# Substitutions in a minibinder against ferredoxin–NADP(+) reductase

The binder covers a surface of strands and loops on ferredoxin–NADP(+) reductase from the Bacteroidota/Chlorobiota group, where arginine and lysine side chains lie among tyrosines, prolines and exposed backbone. It is an 80-residue minibinder that meets this surface mainly through its second and third helices.

Target sequence: MPNLNPERYLRLTLTRRELFTDDVGVLHVEADEPISFTPGQYATLGLAEDDQPRPLLRPYSVIGTPGDTHLEFYLERVDDGQLTSRLWTLQPGATLWMRRKIVGRFVLDTDVQHHVMAATVTGVGPYLSILRTWLDTPTSERRNDRFLLIHGGSYADELGRYRREMAEYATEHNAITYVPTVSRPHEDPSWMGERGRVEDVLRKHWDASGFPLRNTALYTCGHPQMIDKAQGIGARAGLPDDRIHEEKYFVERHTSA

Starting binder sequence: MDRLTEKEMDKMSEEFFETKIKPYLEERGVKNAEDITDEQILASEDMADAYVENEFPEGVKKEFKEFFETYLDGRLRNYS

Here is the predicted structure of the unmutated complex.
Amino acid sequence: MPNLNPERYLRLTLTRRELFTDDVGVLHVEADEPISFTPGQYATLGLAEDDQPRPLLRPYSVIGTPGDTHLEFYLERVDDGQLTSRLWTLQPGATLWMRRKIVGRFVLDTDVQHHVMAATVTGVGPYLSILRTWLDTPTSERRNDRFLLIHGGSYADELGRYRREMAEYATEHNAITYVPTVSRPHEDPSWMGERGRVEDVLRKHWDASGFPLRNTALYTCGHPQMIDKAQGIGARAGLPDDRIHEEKYFVERHTSA
Amino acid sequence: MDRLTEKEMDKMSEEFFETKIKPYLEERGVKNAEDITDEQILASEDMADAYVENEFPEGVKKEFKEFFETYLDGRLRNYS
Repeated sequence: MPNLNPERYLRLTLTRRELFTDDVGVLHVEADEPISFTPGQYATLGLAEDDQPRPLLRPYSVIGTPGDTHLEFYLERVDDGQLTSRLWTLQPGATLWMRRKIVGRFVLDTDVQHHVMAATVTGVGPYLSILRTWLDTPTSERRNDRFLLIHGGSYADELGRYRREMAEYATEHNAITYVPTVSRPHEDPSWMGERGRVEDVLRKHWDASGFPLRNTALYTCGHPQMIDKAQGIGARAGLPDDRIHEEKYFVERHTSA
Repeated sequence: MDRLTEKEMDKMSEEFFETKIKPYLEERGVKNAEDITDEQILASEDMADAYVENEFPEGVKKEFKEFFETYLDGRLRNYS
């Protein structure tokens, strides 16, 4: 394994690969030191090899709580993808490298209290970090926030364990509403939840939430088509541009690989 | 200056990148993101940090630094 500049890179150890489907899963990693970040940010990580002139790194939303050494990365294997194909061959104990600088502005909009969070599959990553951190904050110090999360995939399997995690949050906390939705439910006859693409069901659940327009932000992360249509819904509902947030940077890299 | 809007921060980040960071990279033969070395990325980040630290009042430095760090990551990753 090449030794990368420790001023720029952190070593991560893969502790588990958790597959939801053949192509969708979670990398569990352990860092040698606590990781500081703002929930919603992304890290740039991947693999370095001795016979390569440069490390092969890609941006992924950090799933975790700031200050922890355990991080999760929820990703989709891309056919002929340079990095994800190799990540799918790794065994626990493998070394990954992460850039020390964690960046991104797809973070909680603290100028409002009502948050409509739309995601397809891996786009839920930022929201997981936001909610885990919000829940980890003692109730007496916690912001008075309300969350509506609409989380879509073609199949329920793609949502995996995170669907159960988010459903538990919604059951335990009135502030959190979680709506998983499946766009191909006829191919999953056991599915009993919401049906349709995120953008197809967003208006219904937003309207039902009663969130006041002037104290609400919309967040979109995932498939570009969902982002475009969900943002159109927000704009037509009357949200100002500075209350409509997107993670275009993360989505474009995953979809265009 | 008490606060910067996101549009102002974007404009100032773009201006600094185009007039200082991009010429620095071009002078060293960088044509696309794959050409940028780790040392050149660190130097670009140092240039951006120095710009914010030296050219702006204390009240805007923290927010603008965070904005520019994200802006720069995107520009270097997609450099062409």

The structures are predictions, and every binding outcome is inferred from them rather than measured. Each variant is built on and compared with the baseline, the best design so far, which is initially the starting sequence.

## Variant 1: T70N

Binder Thr70, in helix 3, hydrogen-bonds to the backbone of target Gly104 and rests against Gly104 and Arg105. Predicted affinity with T70N is severely compromised. The binder can no longer be placed reliably, so its new contacts are unknown. The longer amide may fit poorly where a hydroxyl meets the target backbone.

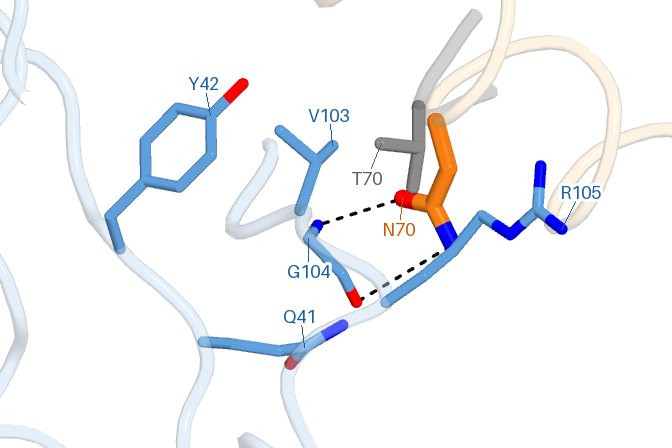
T70N near target Gly104 and Arg105, with the old side chain in gray, the new one in orange and target residues in blue. In every panel, a dashed line is a polar contact in that particular model; some don't hold up in repeat predictions, and the text doesn't count them.

## Variant 2: E6Q

Binder Glu6, in helix 1, forms a salt bridge with target Arg105. For the binder carrying E6Q, modelled association is on par with the baseline, which is retained. Neutral Gln6 only grazes Arg105, suggesting that this salt bridge contributes little.

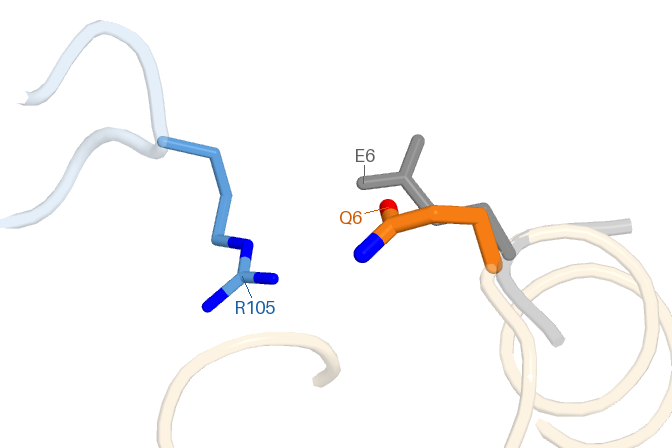
E6Q beside target Arg105.

## Variant 3: T70S

T70S removes a methyl group from binder Thr70, which contacts target Gly104 and Arg105. Computed binding after this substitution matches that of the baseline, and threonine stays. Ser70 keeps both the packing and the backbone hydrogen bond, although binder Asp38 stops packing against target Arg8. A short side chain with a hydroxyl appears to be what matters here.

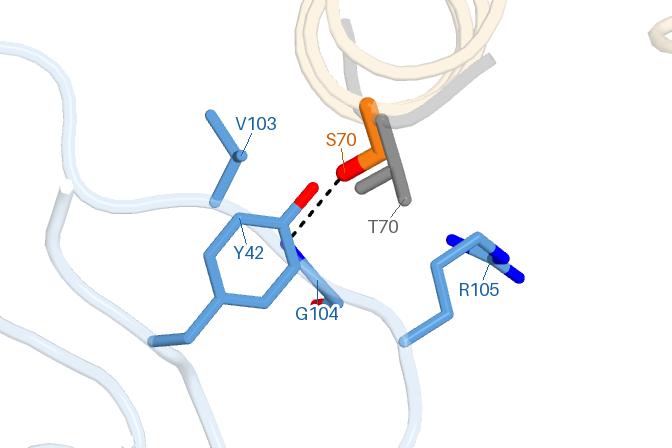
T70S with target Tyr42, Val103, Gly104 and Arg105.

## Variant 4: D38F

Binder Asp38, in helix 2, lies against target Arg8 and Tyr9, forming a salt bridge with the first and a hydrogen bond with the second. The model suggests that D38F leaves affinity far lower than before, and it is discarded. No dependable bound arrangement emerges. A phenyl ring can make neither polar bond, and its bulk may also crowd the site.

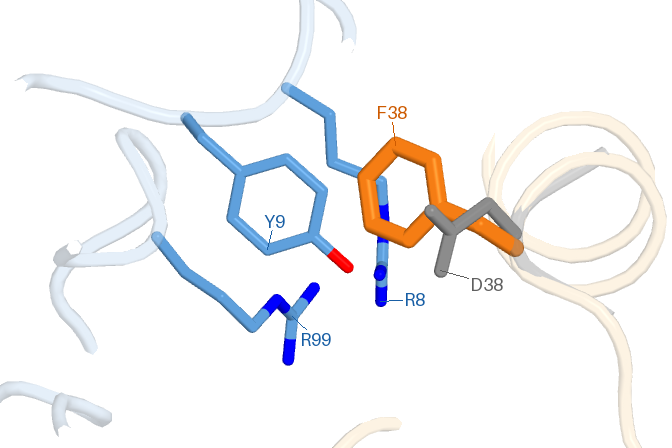
D38F laid onto the baseline pose, near target Arg8, Tyr9 and Arg99.

## Variant 5: E45D

Binder Glu45, in helix 2, forms a salt bridge with target Arg99 and leans on Lys101. E45D is predicted to make binding much weaker, so glutamate stays. The variant's position on the target is uncertain. Aspartate keeps the charge but is one methylene shorter, so it may fall short of an Arg99 contact on which this baseline relies.

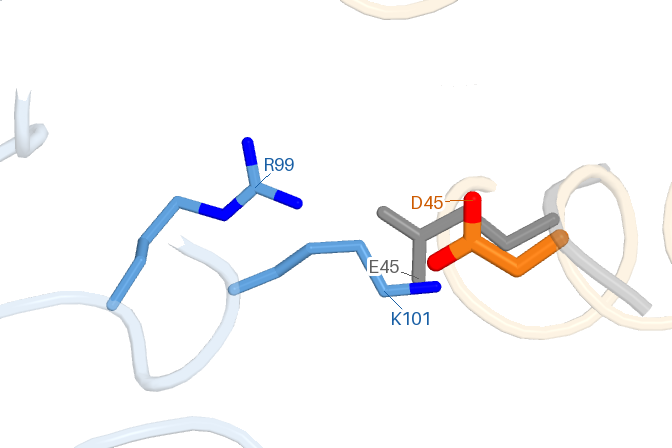
E45D superimposed on the baseline pose, with target Arg99 and Lys101.

## Variant 6: R77A

Binder Arg77, in helix 3, hydrogen-bonds to target Thr44 and lies against Pro59, close to the like charge of Arg99. Expected affinity with R77A is greatly reduced, and the baseline stands. The prediction yields no trustworthy complex. The contacts of the long side chain probably outweigh any repulsion from Arg99.

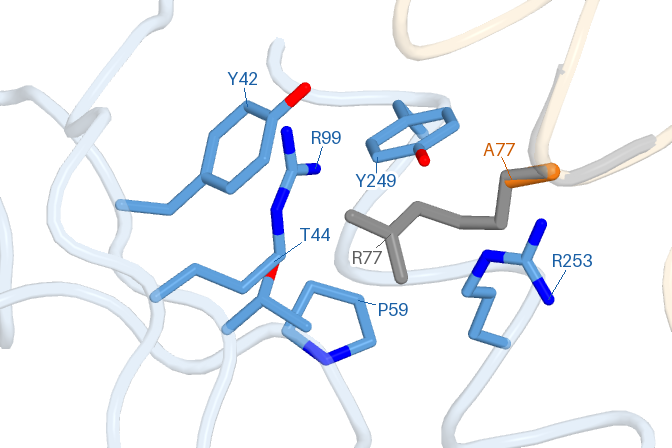
R77A laid onto the baseline pose, near target Thr44, Pro59 and Arg99.

## Variant 7: F67T and G74M

In binder helix 3, Phe67 rests against target Arg105, while Gly74 has no consistent partner. For the binder carrying F67T and G74M, predicted association is strongly disfavored relative to the baseline, and neither is kept. The bound geometry is unresolved. Loss of the ring against arginine or added bulk at position 74 could be responsible, but the pair does not separate them.

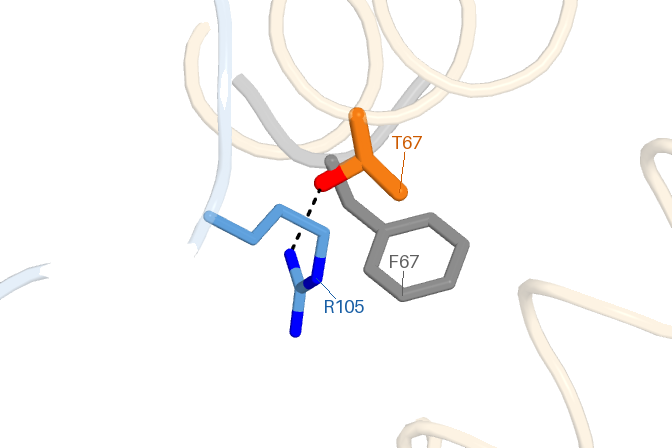
F67T beside target Arg105.

## Variant 8: E63D

Binder Glu63, in helix 3, makes only marginal contact with target Arg105. Modelled binding after E63D is comparable to that of the baseline, so it is not adopted. Asp63 does form a salt bridge with Arg105, but the cost of stripping water from the charges may offset their attraction.

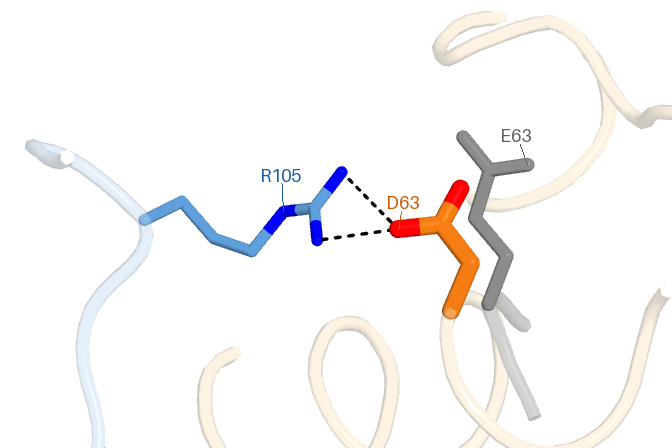
E63D next to target Arg105.

## Variant 9: I41H and E69D

Binder Ile41, in helix 2, contacts target Arg8, and binder Glu69, in helix 3, forms a salt bridge with target Lys101. The model suggests that I41H and E69D together leave affinity higher than before, and this variant becomes the baseline.

His41 lies against target Arg99 and hydrogen-bonds to it, while Asp69 keeps the Lys101 bridge and adds packing. Binder Asp38 leaves target Arg8 to pair with Arg99 and touch Pro55. Binder Asp46 now pairs with Arg8, and binder Glu45 loses its bridge to Arg99. This reorganized polar network may suit the basic surface better, although neither substitution can be credited alone.

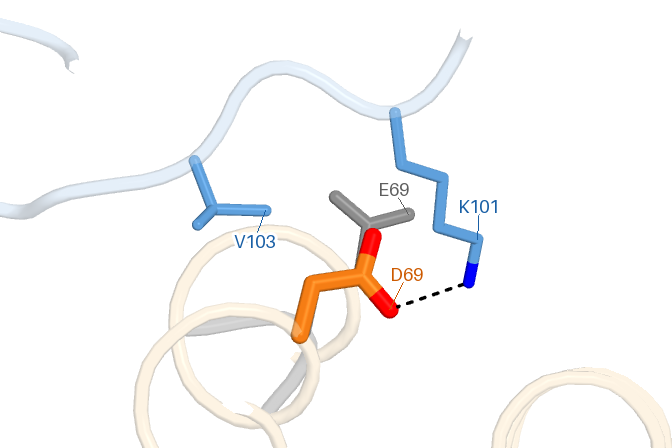
E69D with target Lys101 and Val103.

## Variant 10: E66M

Binder Glu66, in helix 3, has no persistent contact with the target. E66M is predicted to make binding stronger and is carried forward.

Met66 settles against target Thr38, Arg105 and Val107, and the binder shifts. Binder Arg3 gains a salt bridge with target Asp111, binder Asp38 returns from target Arg99 and Pro55 to Arg8, and binder His41 loses its hydrogen bond to Arg99. The flexible nonpolar side chain probably covers surface that glutamate leaves unused, though the shift may also contribute.

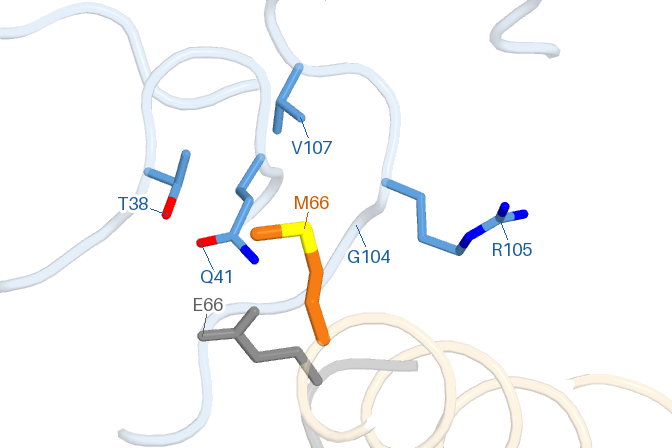
E66M among target Thr38, Arg105 and Val107.

## Variant 11: L42F

Binder Leu42, in helix 2, sits against target Glu7 and Arg8. Computed affinity with L42F is improved, and the substitution joins the baseline. Phe42 contacts target Arg8, Tyr9 and Arg99. Binder His41 re-engages Arg99 and binder Glu45 packs against target Lys101, while binder Arg3 and Asp38 release target Asp111 and Arg8, respectively. A broad aromatic face plausibly suits the flat groups of arginine and tyrosine better than branched leucine does.

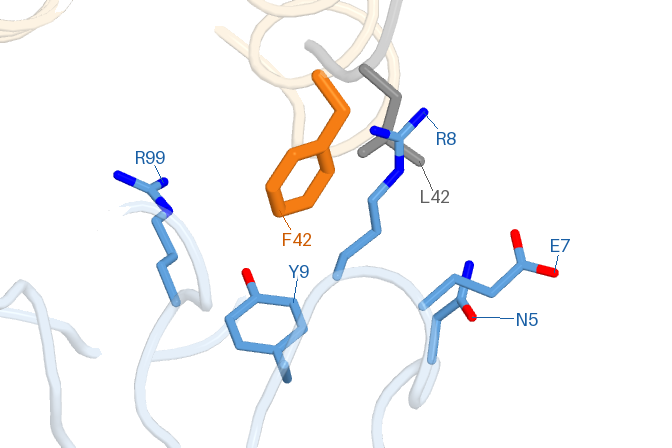
L42F with target Glu7, Arg8, Tyr9 and Arg99.

## Variant 12: F42Q

Binder Phe42 spans target Arg8, Tyr9 and Arg99. For the binder carrying F42Q, modelled association is disfavored relative to the baseline, so phenylalanine stays. Gln42 contacts only Arg8. Binder Asp46 loses its bridge to Arg8, while binder Arg3 regains target Asp111. The result supports the inference that the ring's wider packing is useful.

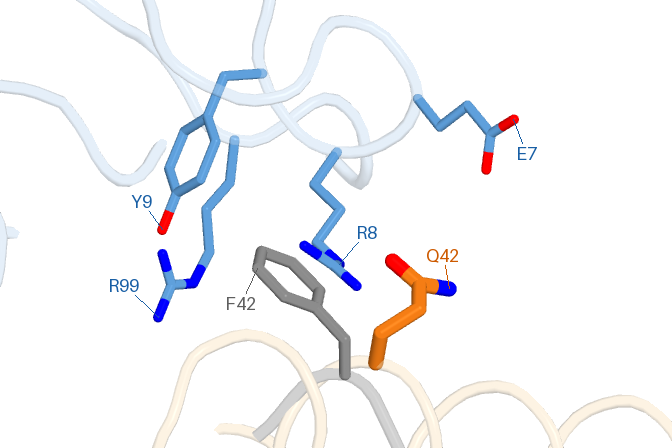
F42Q near target Arg8, Tyr9 and Arg99.

## Variant 13: E45D

Binder Glu45 now rests against target Lys101 without bridging to Arg99. Predicted binding after E45D is on par with that of the baseline, which is unchanged. Asp45 keeps the Lys101 contact and adds a salt bridge to it. The contrast with variant 5 suggests that length here matters less once binder His41 and Phe42 engage Arg99.

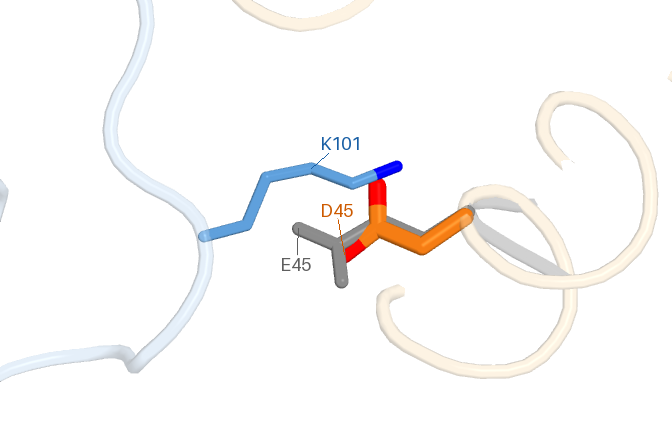
E45D beside target Lys101.

## Variant 14: I36V and E45G

Binder Ile36, in a loop, now just brushes target Arg54, and binder Glu45 contacts target Lys101. The model suggests that I36V with E45G leaves affinity about where it was, and neither is adopted. Val36 and Gly45 make only glancing contact with those partners. Binder Asp38 trades its packing against target Tyr9 for contact with Pro55 and a bridge to Arg99. Neither original side chain seems essential in this baseline.

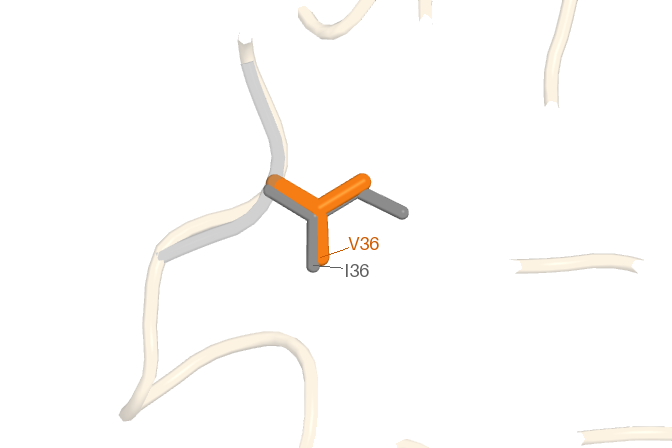
I36V, with no target residue close enough to be drawn.

## Variant 15: D38W and M66D

Binder Asp38 touches and hydrogen-bonds to target Tyr9, while binder Met66 lies against target Thr38. Together, D38W and M66D are expected to make binding much weaker, and both are discarded. The binder shifts, with Trp38 meeting target Arg58 and Asp66 finding no lasting partner. Binder His41 and Phe42 both lose target Arg99. Either substitution could contribute, since variant 4 disfavors a ring at position 38 and variant 10 favors methionine over an acid at 66.

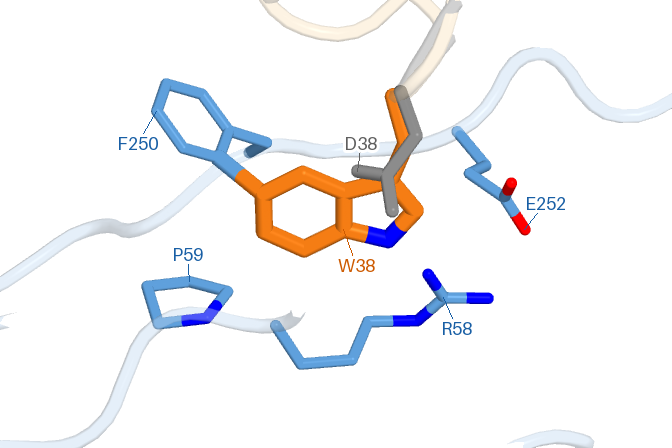
D38W near target Arg58, Pro59, Phe250 and Glu252, with the old binder laid onto the new pose.

## Variant 16: E6V and I36F

Binder Glu6 pairs with target Arg105, and binder Ile36 lightly contacts target Arg54. Predicted affinity with E6V and I36F is essentially unaltered, and the baseline stands. Val6 scarcely reaches Arg105, while Phe36 hydrogen-bonds through its backbone to Arg54. Binder Arg3 gains a bridge to target Asp111, and binder Met66 adds contact with target Val107. Both positions appear tolerant, although opposing effects could cancel.

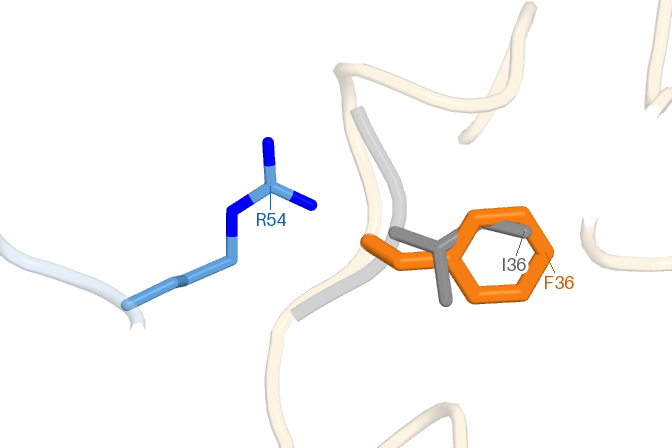
I36F beside target Arg54.

## The resulting design

The best design overall is variant 11, carrying I41H, L42F, E66M and E69D. It is predicted to bind far better than the starting design, and its interface is modelled with confidence.

Final binder sequence: MDRLTEKEMDKMSEEFFETKIKPYLEERGVKNAEDITDEQHFASEDMADAYVENEFPEGVKKEFKMFFDTYLDGRLRNYS

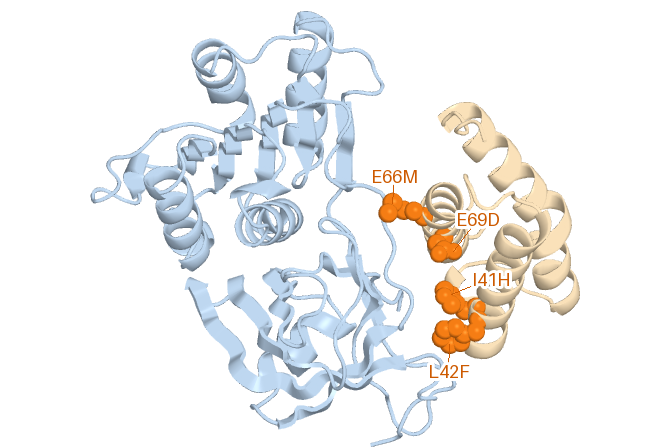
The final complex, with the target in pale blue, the binder in pale orange and side chains that differ from the start as orange spheres.

## What the predictions favor at this surface

Along binder helix 2, the predictions favor aspartate at 38 to hydrogen-bond with target Tyr9, and an aromatic ring at 42 against target Arg8, Tyr9 and Arg99. Histidine at 41, facing Arg99, is favored jointly with aspartate at 69 in helix 3, facing target Lys101.

Elsewhere in helix 3, they favor nonpolar methionine at 66 against target Thr38, a small hydroxyl side chain at 70 for the target Gly104 backbone, and arginine at 77 to reach target Thr44 and Pro59. Binder Asp46, Asp49 and Asp73 make polar bonds to target Arg8, Lys101 and Tyr42, respectively, but their importance is untested.

The predictions argue against a bulky ring at binder position 38, glutamine at 42, an acid at 66, asparagine at 70, truncation at 77, and F67T combined with G74M. Positions 6, 36 and 63 tolerate the substitutions tried, whereas 45 tolerates shortening only in the later baseline, where His41 and Phe42 engage target Arg99. Although this surface is basic, an extra salt bridge alone brings no clear predicted gain. The favored designs combine well-placed polar groups with broader packing.